Nanobody design against ribosomal protein eL20

The target is large ribosomal subunit protein eL20 from Candidatus Hadarchaeia.

Target sequence: MQIYRISGWFKQGLFKQKFRREVVALSKEQALERVYSLLGSRHGISRNRIHIEEVVEINPEEVTDPRVLAMLE

Starting nanobody, numbered sequentially along the chain: QVKLEESGGGLVQAGRSLRLSCAASEHFSRIAIMGWFRQAPGKERESVAVIFLKIGSTSYADSVKGRFTISRDNAKKTLYLQMNSLKPEDTAVYYCAAIVKGPRLYYSWGQGTQVTVSS

Predicted complex (target, then binder):
Amino acid sequence: MQIYRISGWFKQGLFKQKFRREVVALSKEQALERVYSLLGSRHGISRNRIHIEEVVEINPEEVTDPRVLAMLE
Amino acid sequence: QVKLEESGGGLVQAGRSLRLSCAASEHFSRIAIMGWFRQAPGKERESVAVIFLKIGSTSYADSVKGRFTISRDNAKKTLYLQMNSLKPEDTAVYYCAAIVKGPRLYYSWGQGTQVTVSS
Repeated sequence: MQIYRISGWFKQGLFKQKFRREVVALSKEQALERVYSLLGSRHGISRNRIHIEEVVEINPEEVTDPRVLAMLE
Repeated sequence: QVKLEESGGGLVQAGRSLRLSCAASEHFSRIAIMGWFRQAPGKERESVAVIFLKIGSTSYADSVKGRFTISRDNAKKTLYLQMNSLKPEDTAVYYCAAIVKGPRLYYSWGQGTQVTVSS
């Protein structure tokens, strides 16, 4: 169980939409799958239109995403 | 500071079962997430199972799904890993870990317990 910060972008029409998500996962691969699934379900985009720029394991003290913090309280 | 101590490791034949225990020094209300990691010689440490203590949800590595079960006993402040249908590739040092609540979240790690599965 690690905490991953995943950032990147996807095009929606003429605009690049940047994203940054923090997820708790068992592996980097699982973390990526969760982000792809979230973005696909929320924005209706196929995974080949999602561009990952960074995947980094972060320490728990670095967590800022309110959804993750609420899950951990 | 939350401290963790694993026990229950040992030598076991393939196909058999083993249960690991992890005793915490604090009540689970101080802990957000607990889990088990393992590290085989010459390999990177990998997550095996995790439990989100507030909601009770669990997740497992694909390699152990259907064979391993994570559980807890709040009163005993103890986390368990039930390992069934053990395989030689499950041989590793198993670590208990927690993400502890506070003004800042932090990891706490146990010292590890050896599990050796012979064919």

All structures and binding changes described here are computed predictions, not experimental observations.

1. Is the I99P variant, altered in the binder's CDR3, expected to bind better than the starting design, worse, or about the same? Prediction: Worse. Binder Ile99 rests against Met1, Ile3 and Pro60 of the target. With proline there, the complex cannot be modelled reliably, so the new contacts are unknown. Proline restricts the backbone and has less reach than isoleucine, and either could be the cause. The starting design remains the incumbent, the best so far.

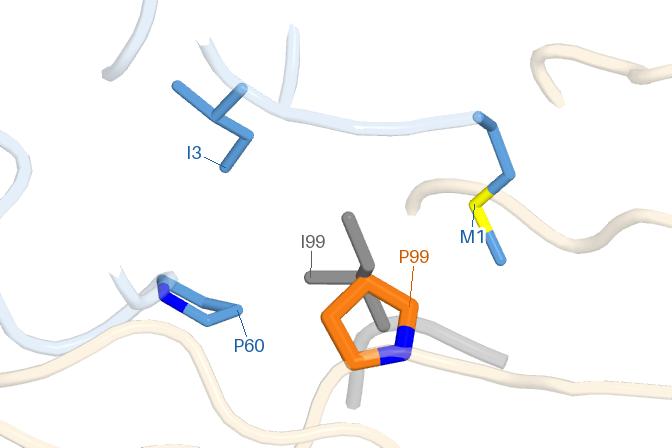
I99P laid onto the starting design's pose near target Met1, Ile3 and Pro60, with the old side chain gray, the new one orange and target residues blue. In every panel, a dashed line is a polar contact in that particular model; the discussion ignores those that don't recur across predictions.

2. Does V50G, in CDR2, make the binder less effective at binding the target? Prediction: No, far more effective. Binder Val50 lies against target Met1 and Leu26, which glycine only grazes. Other binder residues now engage this region: Phe37 meets target Gln2, Phe52 meets Met1 and Ser59 meets Leu26. Binder Ser47 loses its hydrogen bond to Gln2, and Arg104 its contact with target Glu61. Removing the side chain probably lets the target settle more closely against the surrounding surface. V50G is carried forward.

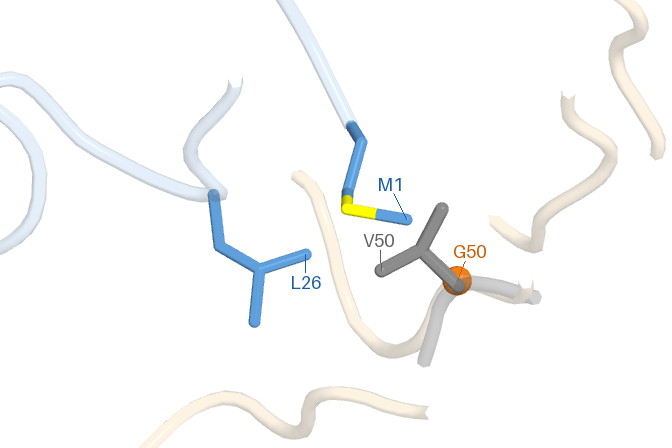
V50G beside target Met1 and Leu26.

3. Does I99L strengthen or weaken the complex with the target? Prediction: It weakens it. In the incumbent, binder Ile99 touches target Ile3 and Pro60. Leucine keeps Pro60 but exchanges Ile3 for Leu72. Binder Leu105 also loses its own contact with Leu72 and its backbone hydrogen bond to target Glu61. The two side chains are equal in size but branch at different carbons, which suggests that shape matters here as well as hydrophobicity. Ile99 stays.

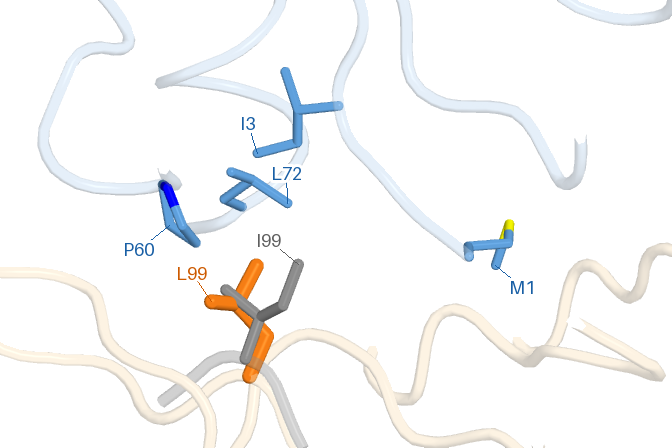
I99L among target Met1, Ile3, Pro60 and Leu72.

4. Compare the Y107L variant, altered in CDR3, with the incumbent: which binds the target more tightly? Prediction: The incumbent does. Binder Tyr107 leans on target Pro60 and forms a hydrogen bond to the backbone of target Met1. Leucine preserves the Pro60 contact but cannot make that bond. The missing bond need not be the cause, since a shorter, branched side chain may simply fit this space less well. Tyr107 stays.

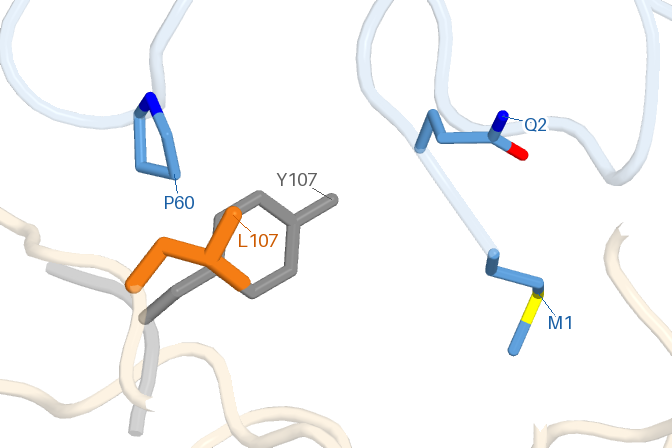
Y107L near target Met1, Gln2 and Pro60.

5. With L105R in CDR3, does the binder become less sticky toward the target? Prediction: No, it becomes stickier. Binder Leu105 contacts target Pro60, Val63 and Leu72, and its backbone forms a hydrogen bond with that of Glu61. Arginine gives up Val63 and the Glu61 bond, keeps Pro60 and Leu72, and gains a hydrogen bond to the Pro60 backbone. It probably suits this spot because its carbon stem can lie along nonpolar residues while its tip reaches a polar partner. L105R joins V50G in the incumbent.

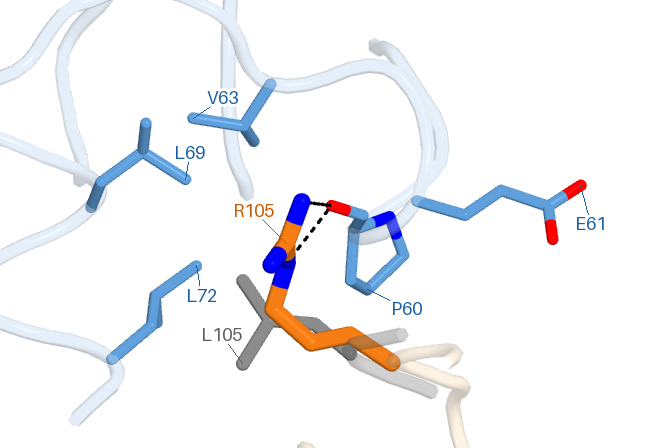
L105R with target Pro60, Glu61, Val63, Leu69 and Leu72.

6. Which label fits the binding of the F52L variant, altered in CDR2: better, worse or tie? Prediction: Tie. The ring of binder Phe52 spans target Met1, Val24 and Met71, whereas leucine reaches only Met1. The lost contacts carry no clear cost, which suggests that a smaller hydrophobic side chain against Met1 is enough at this position. With no gain to adopt, the incumbent keeps Phe52.

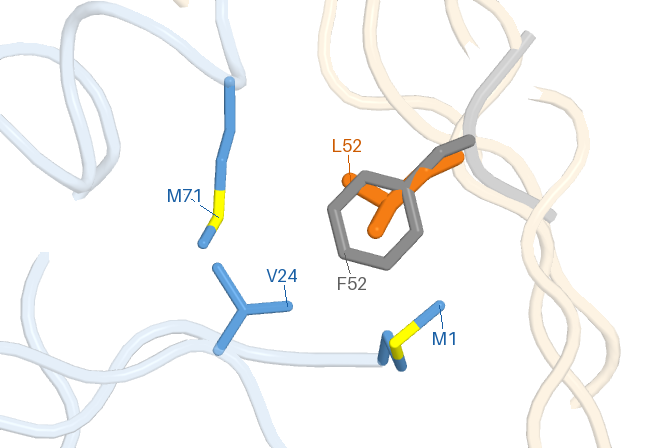
F52L facing target Met1, Val24 and Met71.

7. Does I99Y make the binder less effective at binding the target? Prediction: Yes, far less effective. Tyrosine retains the contacts of binder Ile99 with target Ile3 and Pro60 and extends to Leu72. Meanwhile binder Ile33, in CDR1, loses touch with target Val24. A plausible reading is that the ring is too bulky for the site and disturbs the fit nearby. As with leucine, reaching Leu72 from this position accompanies a poorer result. Ile99 stays.

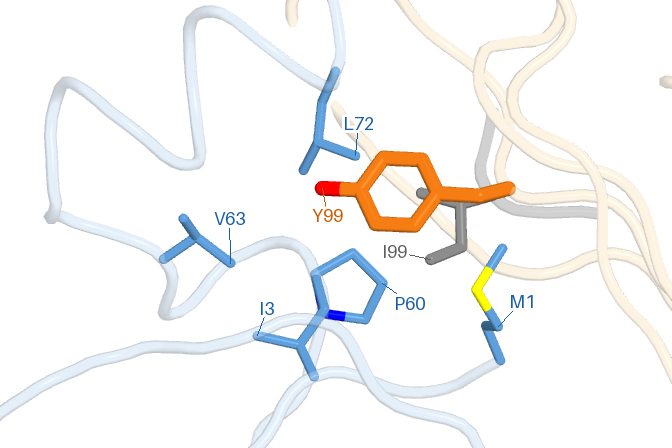
I99Y among target Met1, Ile3, Pro60, Val63 and Leu72.

8. Does K101L, in CDR3, strengthen or weaken the complex? Prediction: It weakens it. Binder Lys101 lies alongside target Glu73. Leucine keeps that contact and adds Leu72, while binder Arg104 comes into contact with target Glu61. These additions do not explain the loss. Lysine's slender, positively charged side chain may be a better neighbor for acidic Glu73, although no salt bridge is modelled between them. Lys101 stays.

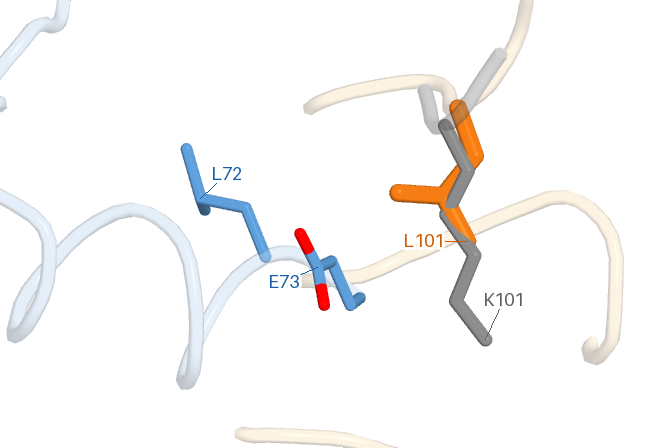
K101L beside target Leu72 and Glu73.

9. Between the K101R variant and the incumbent, which binds the target more tightly? Prediction: The incumbent does. Arginine preserves both the positive charge of binder Lys101 and its contact with target Glu73, and it adds a hydrogen bond to the Glu73 backbone. Again, the contacts do not account for the result. Charge alone seems insufficient here, and lysine's smaller tip may be easier to accommodate. Lys101 is retained.

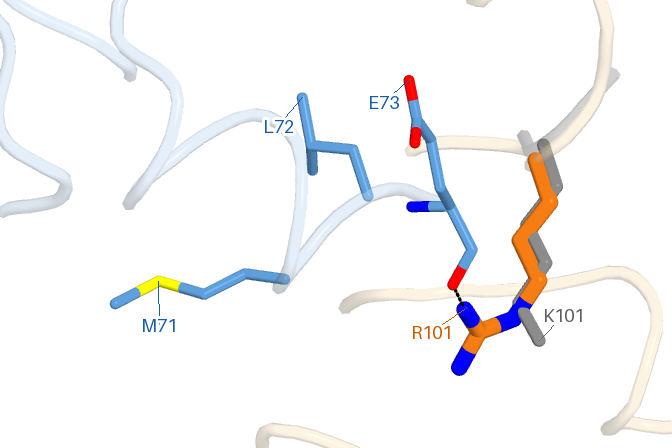
K101R near target Met71, Leu72 and Glu73.

10. With G50V, does the binder become less sticky toward the target? Prediction: Yes, less sticky. Where binder Gly50 only brushes target Met1 and Leu26, the restored valine presses against both. Binder Ser47 regains its hydrogen bond to target Gln2, and Ile99 its contact with Met1. However, binder Phe52 loses Met1 and Ser59 loses Leu26. This largely reverses the rearrangement of trial 2 and supports the idea that valine keeps the target from a better fit. Gly50 stays.

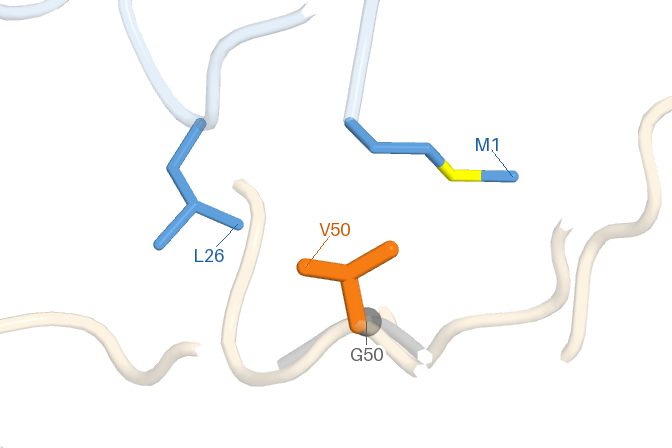
G50V beside target Met1 and Leu26.

11. How should the binding of the G35S variant, altered in CDR1, be labelled: better, worse or tie? Prediction: Better. Binder Gly35 has no lasting contact with the target, whereas serine forms a hydrogen bond to the backbone of target Met1. No other contacts are gained or lost. The hydroxyl probably helps by supplying a polar partner while taking up little room. G35S joins V50G and L105R in the incumbent.

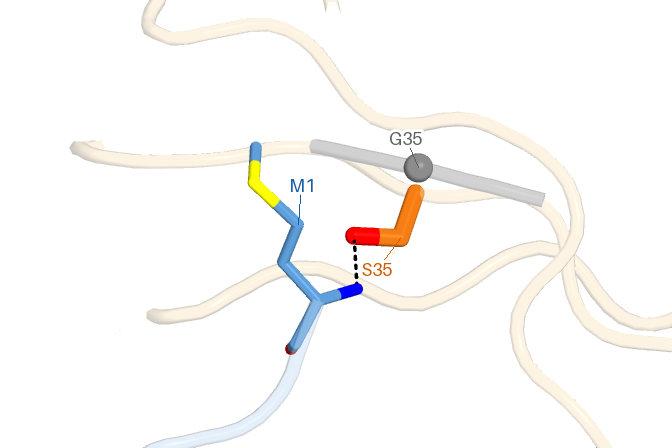
G35S next to target Met1.

12. Does R105W make the binder less effective at binding the target? Prediction: Yes, much less effective. Like binder Arg105, tryptophan touches target Pro60 and Leu72, and it also reaches Glu73, but the hydrogen bond to the Pro60 backbone disappears. Elsewhere, binder Phe52 picks up Leu72 and Lys54 picks up Glu73. The wider contact apparently cannot make up for exchanging a flexible, charged hydrogen-bond donor for a broad, rigid ring. Arg105 stays.

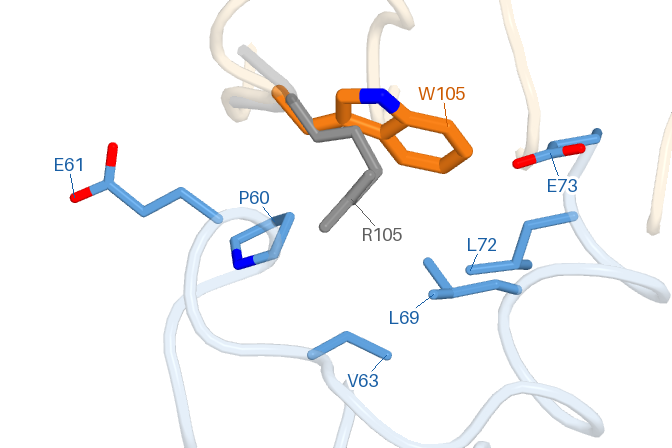
R105W with target Pro60, Glu61, Val63, Leu69, Leu72 and Glu73.

13. With Ser35 and Arg105 now in the binder, does I99L strengthen or weaken the complex? Prediction: It weakens it. This time leucine keeps the contacts of binder Ile99 with target Ile3 and Pro60, adds Leu72, and costs no contact elsewhere. The contacts leave the result unexplained, and they suggest that the losses in trial 3 were not the whole story. A preference for isoleucine's particular shape would fit every replacement tried here. Ile99 stays.

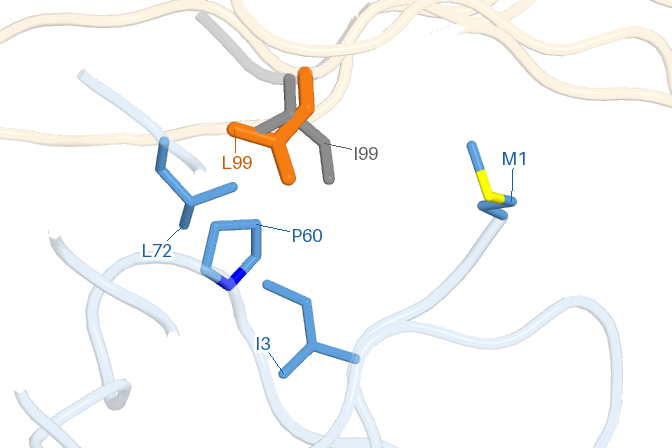
I99L in the later incumbent, with target Met1, Ile3, Pro60 and Leu72.

14. Set the S59T variant, altered in CDR2, against the incumbent: which binds more tightly? Prediction: Neither; they look equivalent. Binder Ser59 touches target Leu26. Threonine, with its extra methyl group, touches Met1 as well. The position seems to have room for either small hydroxyl-bearing side chain, and the added contact brings no clear benefit. The incumbent keeps Ser59.

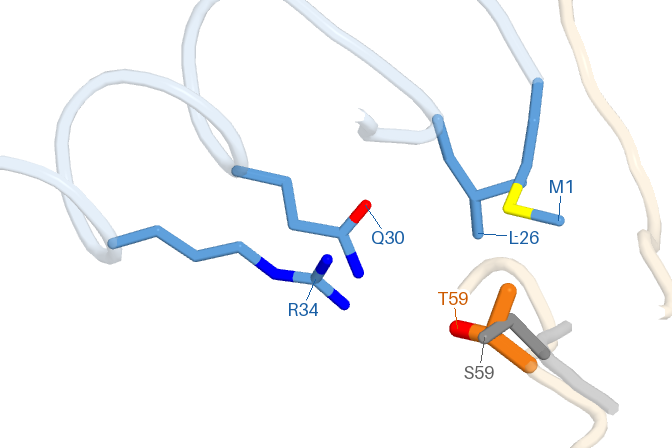
S59T near target Met1, Leu26, Gln30 and Arg34.

15. With R104I in CDR3, does the binder become less sticky toward the target? Prediction: No, it is about equally sticky. In the incumbent, binder Arg104 forms a salt bridge with target Glu61. Isoleucine has no charge and hardly reaches the glutamate. The bridge therefore seems to contribute little overall, perhaps because water competes well for both charged groups. Arg104 is kept, since the replacement offers no advantage.

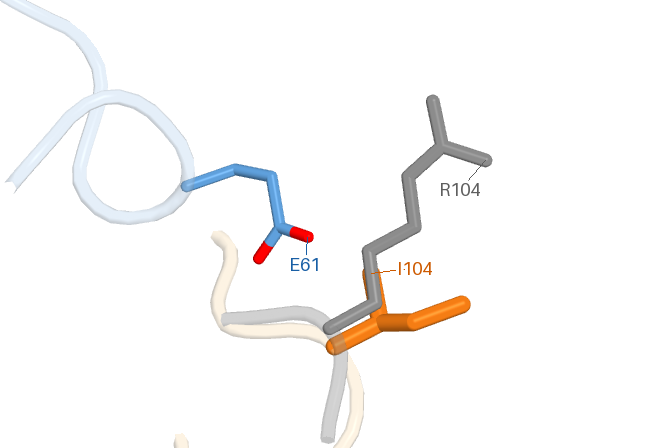
R104I opposite target Glu61.

16. Is the binding of the Y107M variant best labelled better, worse or tie? Prediction: Tie. Methionine keeps the contact of binder Tyr107 with target Pro60 and lacks its hydrogen bond to the target Met1 backbone. Leucine made the same trade in trial 4 and fared worse, though in an earlier incumbent. The bond thus appears dispensable in this design, and methionine's longer, unbranched chain may fill the space better than leucine does. Tyr107 stays.

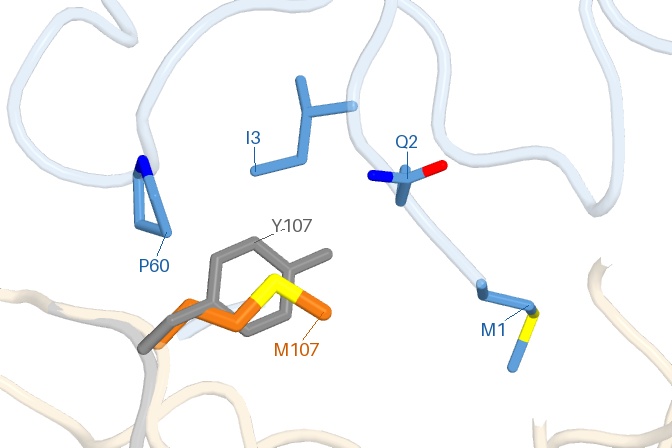
Y107M near target Met1, Gln2, Ile3 and Pro60.

The best design overall carries G35S, V50G and L105R. It is predicted to bind far better than the starting nanobody, and its interface is modelled with confidence.

Final sequence: QVKLEESGGGLVQAGRSLRLSCAASEHFSRIAIMSWFRQAPGKERESVAGIFLKIGSTSYADSVKGRFTISRDNAKKTLYLQMNSLKPEDTAVYYCAAIVKGPRRYYSWGQGTQVTVSS

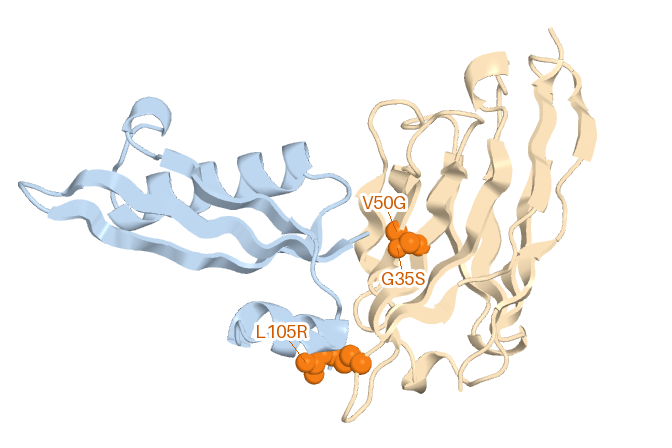
The whole final complex, with the target pale blue, the binder pale orange and the side chains that differ from the start as orange spheres.

The predictions favor a binder that makes room for target Met1 and offers hydrogen bonds to its backbone. Glycine at binder position 50 appears to provide the room, while Ser35, Ser47 and Tyr107 provide the bonds. Around them, binder Ile33 and Phe52 cover target Met1 and Val24, Phe37 meets Gln2, and Ser47 and Ser59 border Leu26.

Toward target Pro60 and Leu72, the predictions favor particular shapes in CDR3. Binder position 99 does best with isoleucine, set against target Ile3 and Pro60. Position 105 does best with arginine, which combines nonpolar contact with a hydrogen bond to the Pro60 backbone. Position 101 prefers lysine beside target Glu73. There is more latitude elsewhere in the binder: taken singly, leucine at 52, threonine at 59, isoleucine at 104 and methionine at 107 leave predicted binding about the same.

The predictions argue against valine at binder position 50, proline or leucine at 99, leucine or arginine at 101, and leucine at 107. They argue most strongly against tyrosine at 99 and tryptophan at 105, large rings that touch more of the target yet sharply weaken predicted binding.